Engineer: The starting design is a nanobody against holo-[acyl-carrier-protein] synthase.

Target: MIPSNMYGIGVDIVKKDRISFLMERYGNRFLEKVFSPDEIDYCMNKKERAECFAGKFAAKEAFIKAKGGVEGLILRKVEILNDVRGRPYFRIYGKEYPPNKIGLSISHEKDYAIAVCVILEGGIR

Nanobody: EVQLVESGGGLVQTGGSLRLSCTASGSISSFFFMGWYRQVPGTQYELVAGILSNGVALYEDSVKGRFTISRDNAKNTLYLQMNSLKPEDTGMYYCAGAQYGRSGESWGQGTQVTVSS

How does it sit?

Analyst: It lies across a mostly helical patch, covering the target's F21, L22, Y26, F30 and F57 and reaching the charged R18, R25, R29, K33 and E61. All three CDRs and some framework residues take part. Numbering is sequential along each chain, with no antibody scheme. Every structure and outcome here is computed rather than measured. Each candidate is built on and compared with the best design so far, the reference.

Engineer: What does L58V/E105L do? The binder's L58, in CDR2, rests on the target's F30 and K33, while E105, in CDR3, lies against F21 and pairs with R25.

Analyst: It ranks far lower, with no reliable docking. A shorter hydrophobic side chain and a lost salt bridge could each be responsible.

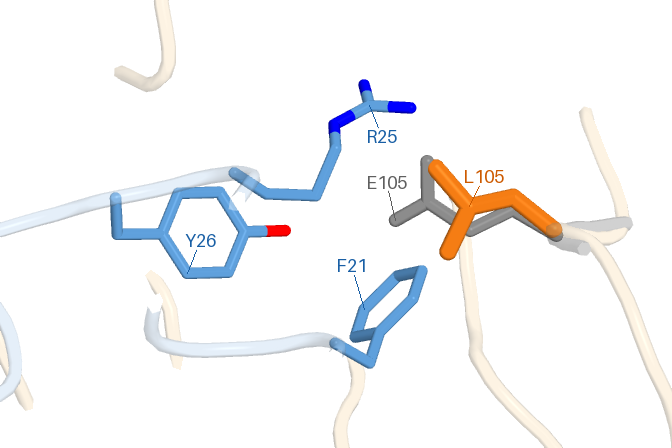
E105L near the target's F21, R25 and Y26, overlaid on the earlier pose, with the old side chain gray, the new one orange and target residues blue. The close-ups each come from a single predicted structure, whose polar contacts are dashed; only those that persist from model to model count as bonds in the text.

Engineer: And Y100->D? This CDR3 tyrosine leans on the target's R18 and hydrogen-bonds to it.

Analyst: That is a much better predicted binder and becomes the reference. D100 forms a salt bridge with R18 and also contacts the target's K15. A carboxylate probably suits these two basic neighbors better than a neutral ring.

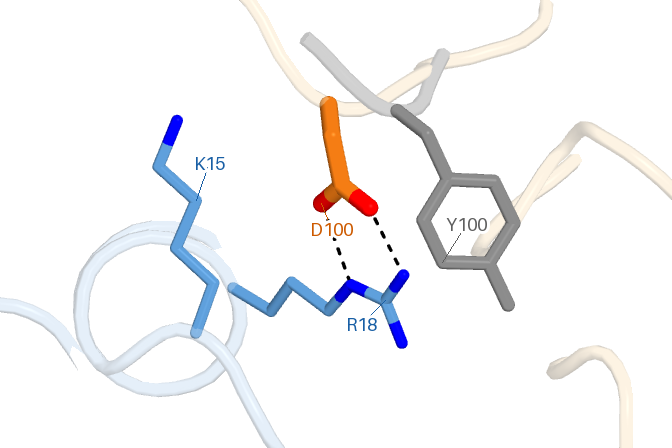
Y100D beside the target's K15 and R18.

Engineer: What about F33L/E105V? In CDR1, F33 covers the target's F21, L22 and Y26, and E105 has its bridge to R25.

Analyst: The pair is predicted to be strongly deleterious, and the binder's placement is uncertain. A ring and a charge go together, so their effects can't be separated.

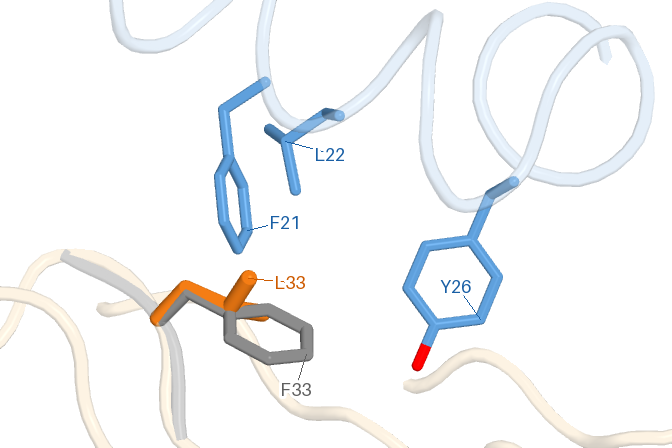
F33L overlaid on the earlier pose, with the target's F21, L22 and Y26.

Engineer: N54R/D100Q changes a CDR2 residue that hydrogen-bonds to the target's E61, plus the partner of R18. How does it fare?

Analyst: It ranks much lower. R54 gains a salt bridge to E61 and touches the target's I64, but Q100 only grazes R18. The new ion pair may not repay the lost one.

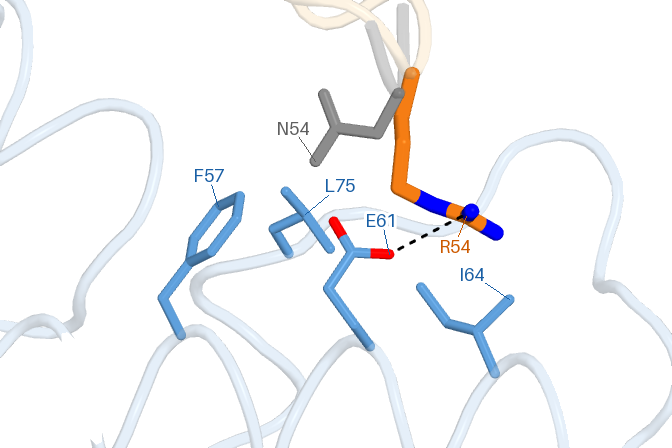
N54R with the target's F57, E61, I64 and L75.

Engineer: Take L58Y/D100N. L58 now sits against the target's Y26, F30 and K33, and D100 against K15 and R18.

Analyst: This is a far poorer predicted binder, without a trustworthy pose. Asparagine keeps aspartate's shape but not its charge, which may matter, as may tyrosine's bulk.

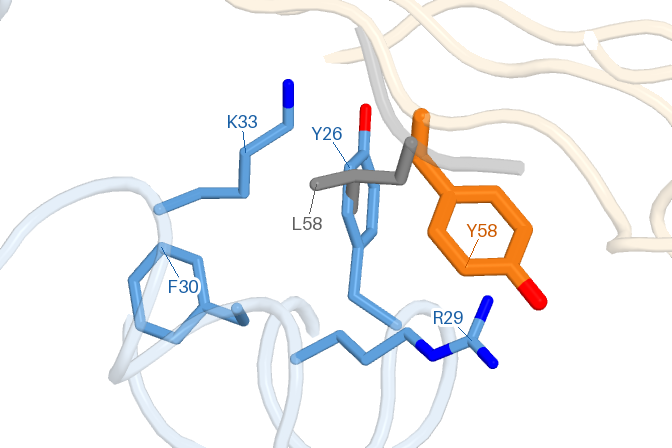
L58Y with the target's Y26, R29, F30 and K33.

Engineer: And F33L/L58H, changing both residues that flank the target's Y26?

Analyst: It ranks lower. L33 keeps the old neighbors and adds the target's F30, while H58 trades K33 for R29. A polar ring may fit less well against F30, though the contacts single out neither mutation.

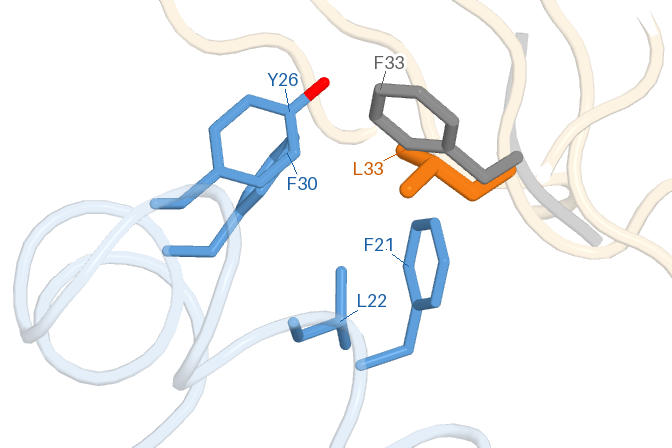
F33L among the target's F21, L22, Y26 and F30.

Engineer: How about F33H/D100E, at the ring over the target's F21, L22 and Y26 and the acid paired with R18?

Analyst: It is predicted to be beneficial and is the new reference. H33 retains those contacts and adds a hydrogen bond to Y26, a plausible source of the gain. E100 holds R18 but leaves K15. In the binder's framework, L47 gains contact with R25 and E60 loses its salt bridge to R29.

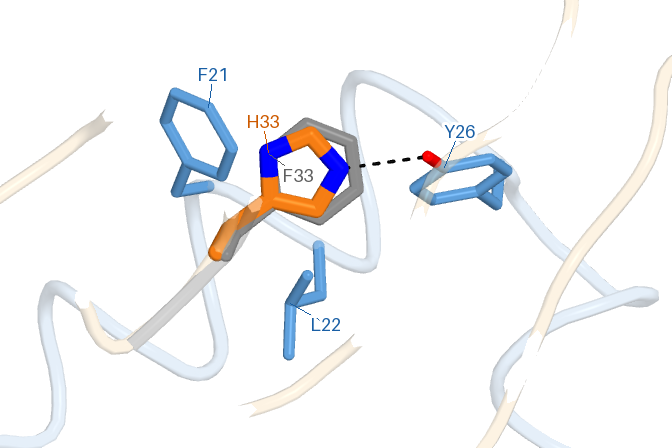
F33H with the target's F21, L22 and Y26.

Engineer: What happens with H33->F alone, replacing the histidine bonded to the target's Y26?

Analyst: The candidate ranks far lower. Phenylalanine touches the same residues but cannot make that bond; L47 also leaves R25, though the E60 bridge returns. This isolates the value of histidine, probably as a ring that both packs and hydrogen-bonds.

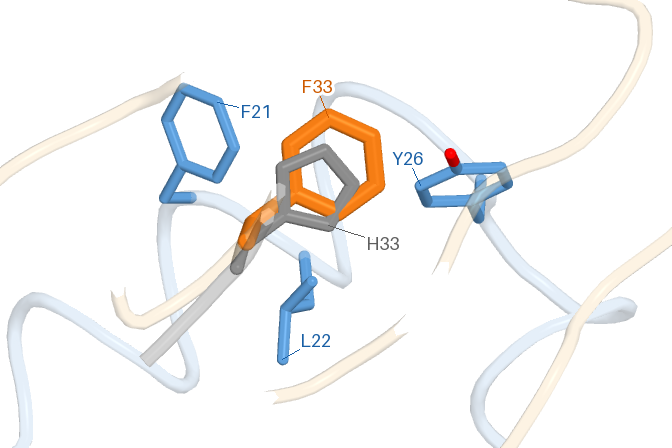
H33F against the target's F21, L22 and Y26.

Engineer: What of N54F/L58E? N54 bonds to the target's E61, and L58 covers Y26, F30 and K33.

Analyst: It is a much poorer predicted binder. F54 meets E61 and I64 without a hydrogen bond. E58 pairs with R29 and K33 but abandons F30. The binder's backbone gains a bond from A57 to K33 and loses one from G50 to Y26. The new salt bridges apparently don't offset the losses.

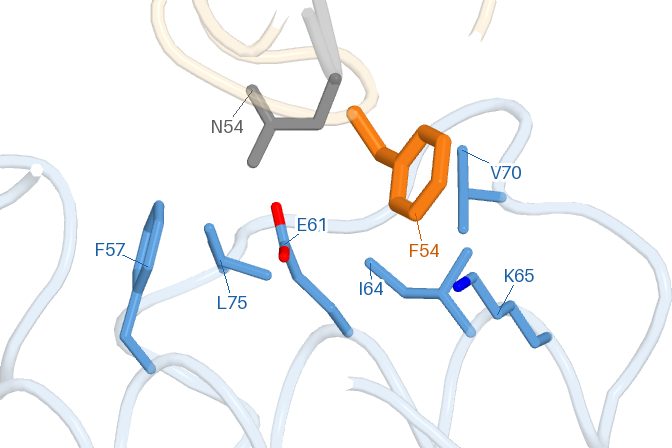
N54F with the target's F57, E61, I64, K65, V70 and L75.

Engineer: L52I/Y59K is also in CDR2, where L52 nestles against the target's L22 and F57, and Y59 just brushes R29. The result?

Analyst: It ranks much lower, which the essentially unchanged contacts don't explain. Isoleucine's branching might fit poorly, or lysine might be unwelcome near R29.

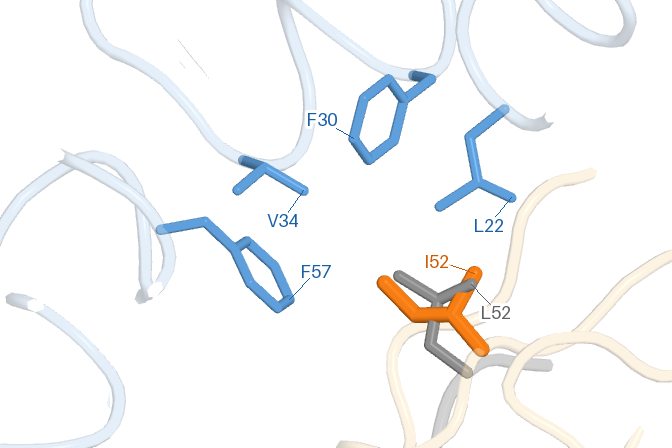
L52I among the target's L22, F30, V34 and F57.

Engineer: And N54L/Y59Q, at the hydrogen bond to the target's E61 and the faint contact with R29?

Analyst: The prediction is strongly deleterious, even though the binder's E60 regains R29. Q59 stays marginal, and L54 touches the target's E61 and L75 without hydrogen bonding. A greasy side chain beside that carboxylate is one possible cost.

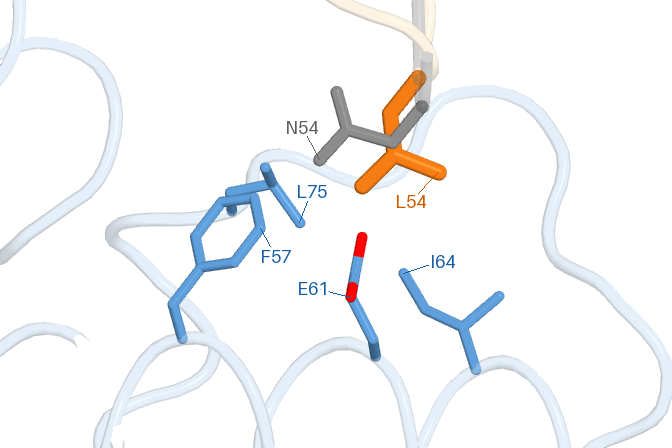
L54 from N54L, with the target's F57, E61, I64 and L75.

Engineer: What about Y59F/E100D? Y59 hardly reaches the target's R29, and E100 pairs with R18.

Analyst: This better predicted binder takes over as the reference, keeping H33. F59 makes a backbone hydrogen bond to R29, and the shorter D100 recovers K15 while holding R18. Either or both could account for the gain.

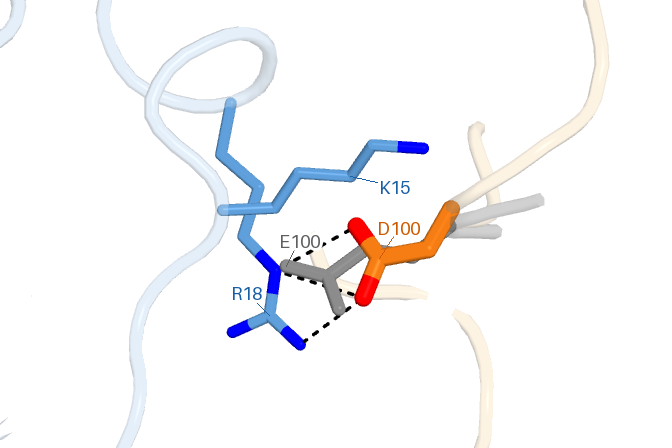
E100D beside the target's K15 and R18.

Engineer: Consider V56D/E105Q. V56, in CDR2, lies on the target's K33, and E105 contacts F21 and R25.

Analyst: It ranks far lower. The binder shifts, and neither new residue keeps a stable contact. Its Y37 and L47 lose R25, and G50 loses Y26. The two original residues may help hold the orientation.

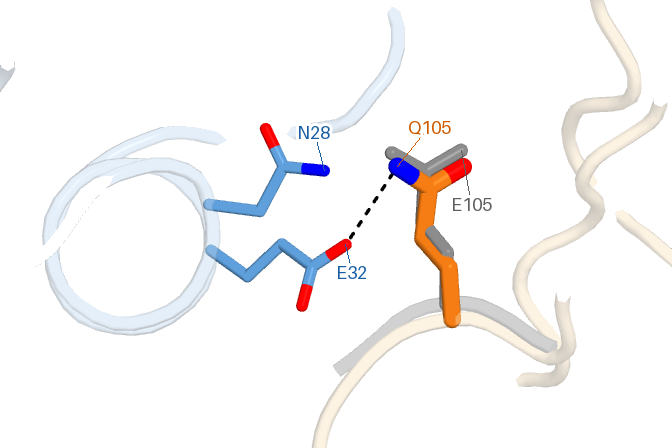
E105Q with the target's N28 and E32, the old binder overlaid on the new pose.

Engineer: How does D100->W do, at the acid facing the target's K15 and R18?

Analyst: It is a far poorer predicted binder. Tryptophan leaves both for the target's Y112. As with tyrosine here, a large ring seems no substitute for negative charge.

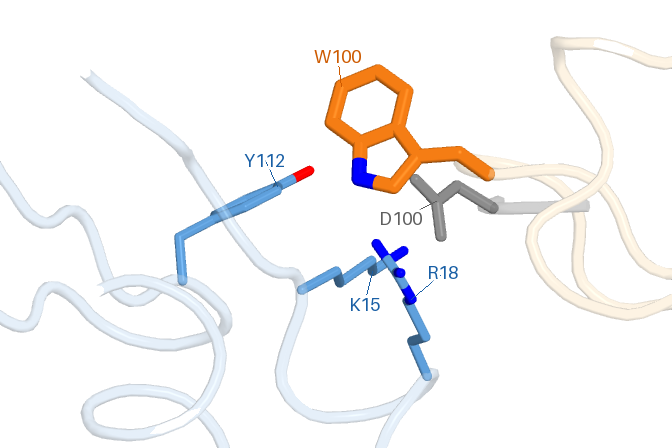
D100W with the target's K15, R18 and Y112.

Engineer: And F32->Q? That CDR1 ring rests on the target's R18 and F21.

Analyst: It is predicted to be highly deleterious. Q32 only skims the target's I13, K15 and R18, and the binder moves. H33 loses F21 and Y26, while L47 picks up F21. The phenyl ring probably anchors the loop.

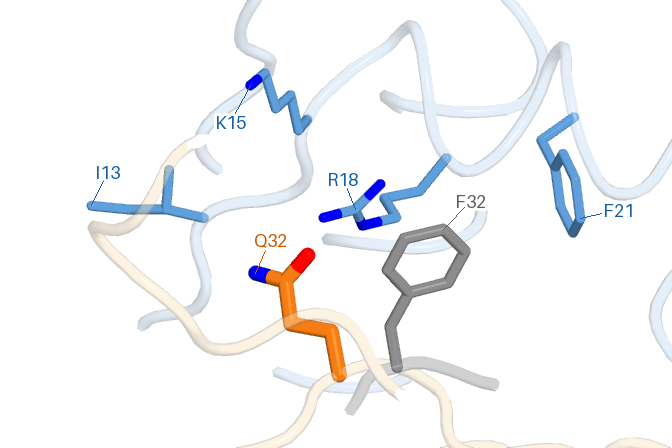
F32Q near the target's I13, K15, R18 and F21.

Engineer: What does F59->L do to the residue whose backbone bonds to the target's R29?

Analyst: It is predicted to be neutral, and the reference keeps F59. The bond persists, as makes sense for a contact that doesn't use the ring.

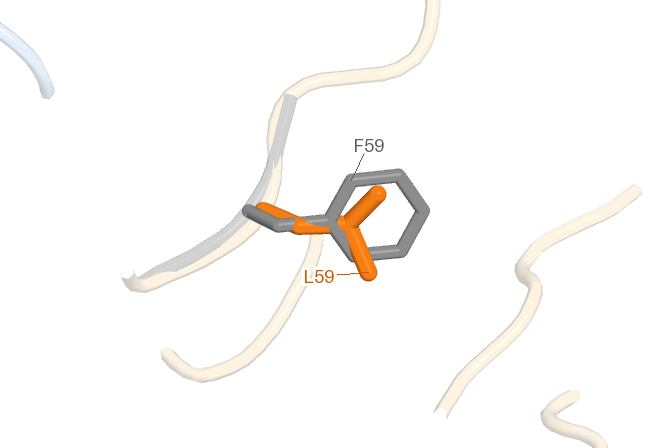
F59L, with no target residue near enough to draw.

Engineer: How about F32L/G101T? F32 covers the target's R18 and F21, and G101, in CDR3, scarcely meets K15.

Analyst: That ranks much lower. L32 keeps both neighbors, and T101 reaches the target's D17 and F21. The binder's L52 gains F30 and S53 bonds to R18, but H33 loses L22, G50 loses Y26 and D100 loses K15. Either mutation may be disturbing how the loops sit.

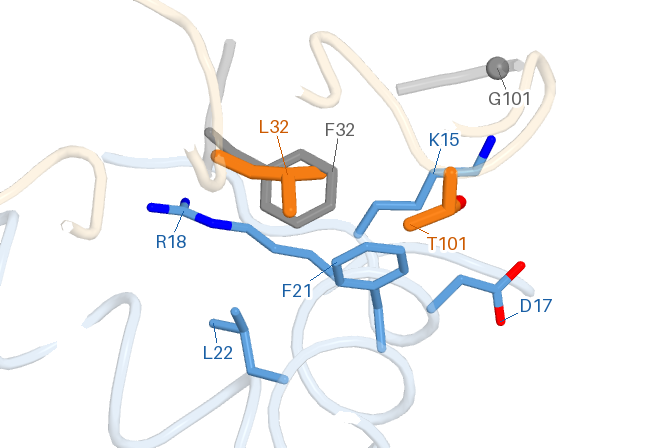
F32L and G101T with the target's K15, D17, R18, F21 and L22.

Engineer: And F32L/L58P, altering the ring on the target's R18 and F21 and the leucine on Y26, F30 and K33?

Analyst: It is a much poorer predicted binder, and no dependable pose emerges. Two hydrophobic contacts change at once, and proline may also distort the backbone.

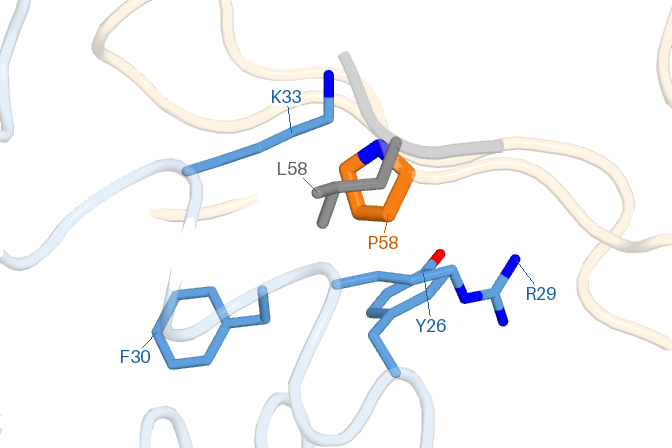
L58P with the target's Y26, R29, F30 and K33.

Engineer: Which design is best overall?

Analyst: The one carrying F33H/Y59F/Y100D, which ranks far higher than the start and has a confidently predicted interface.

Final design: EVQLVESGGGLVQTGGSLRLSCTASGSISSFFHMGWYRQVPGTQYELVAGILSNGVALFEDSVKGRFTISRDNAKNTLYLQMNSLKPEDTGMYYCAGAQDGRSGESWGQGTQVTVSS

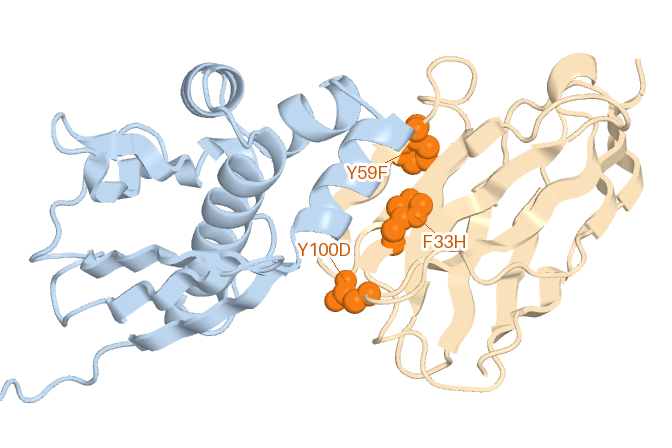
The final complex, target pale blue and binder pale orange, with side chains that differ from the start as orange spheres.

Engineer: So what does this target want from a binder?

Analyst: The predictions favor hydrophobic cover for its exposed helical patch, with matching polar groups around it. Single mutations support an acid at binder position 100 for the target's K15 and R18, histidine at 33 to pack and bond with Y26, and phenylalanine at 32 over R18 and F21. Position 59 works through its backbone and accepts phenylalanine or leucine.

Evidence from paired mutations is less certain. It favors keeping the binder's L52, V56 and L58 for packing, N54 for the target's E61, E105 for R25, and glycine at 101. The predictions argue against neutralizing either CDR3 acid, putting a large ring at 100, making 32 polar, or giving up existing packing and hydrogen bonds for extra salt bridges.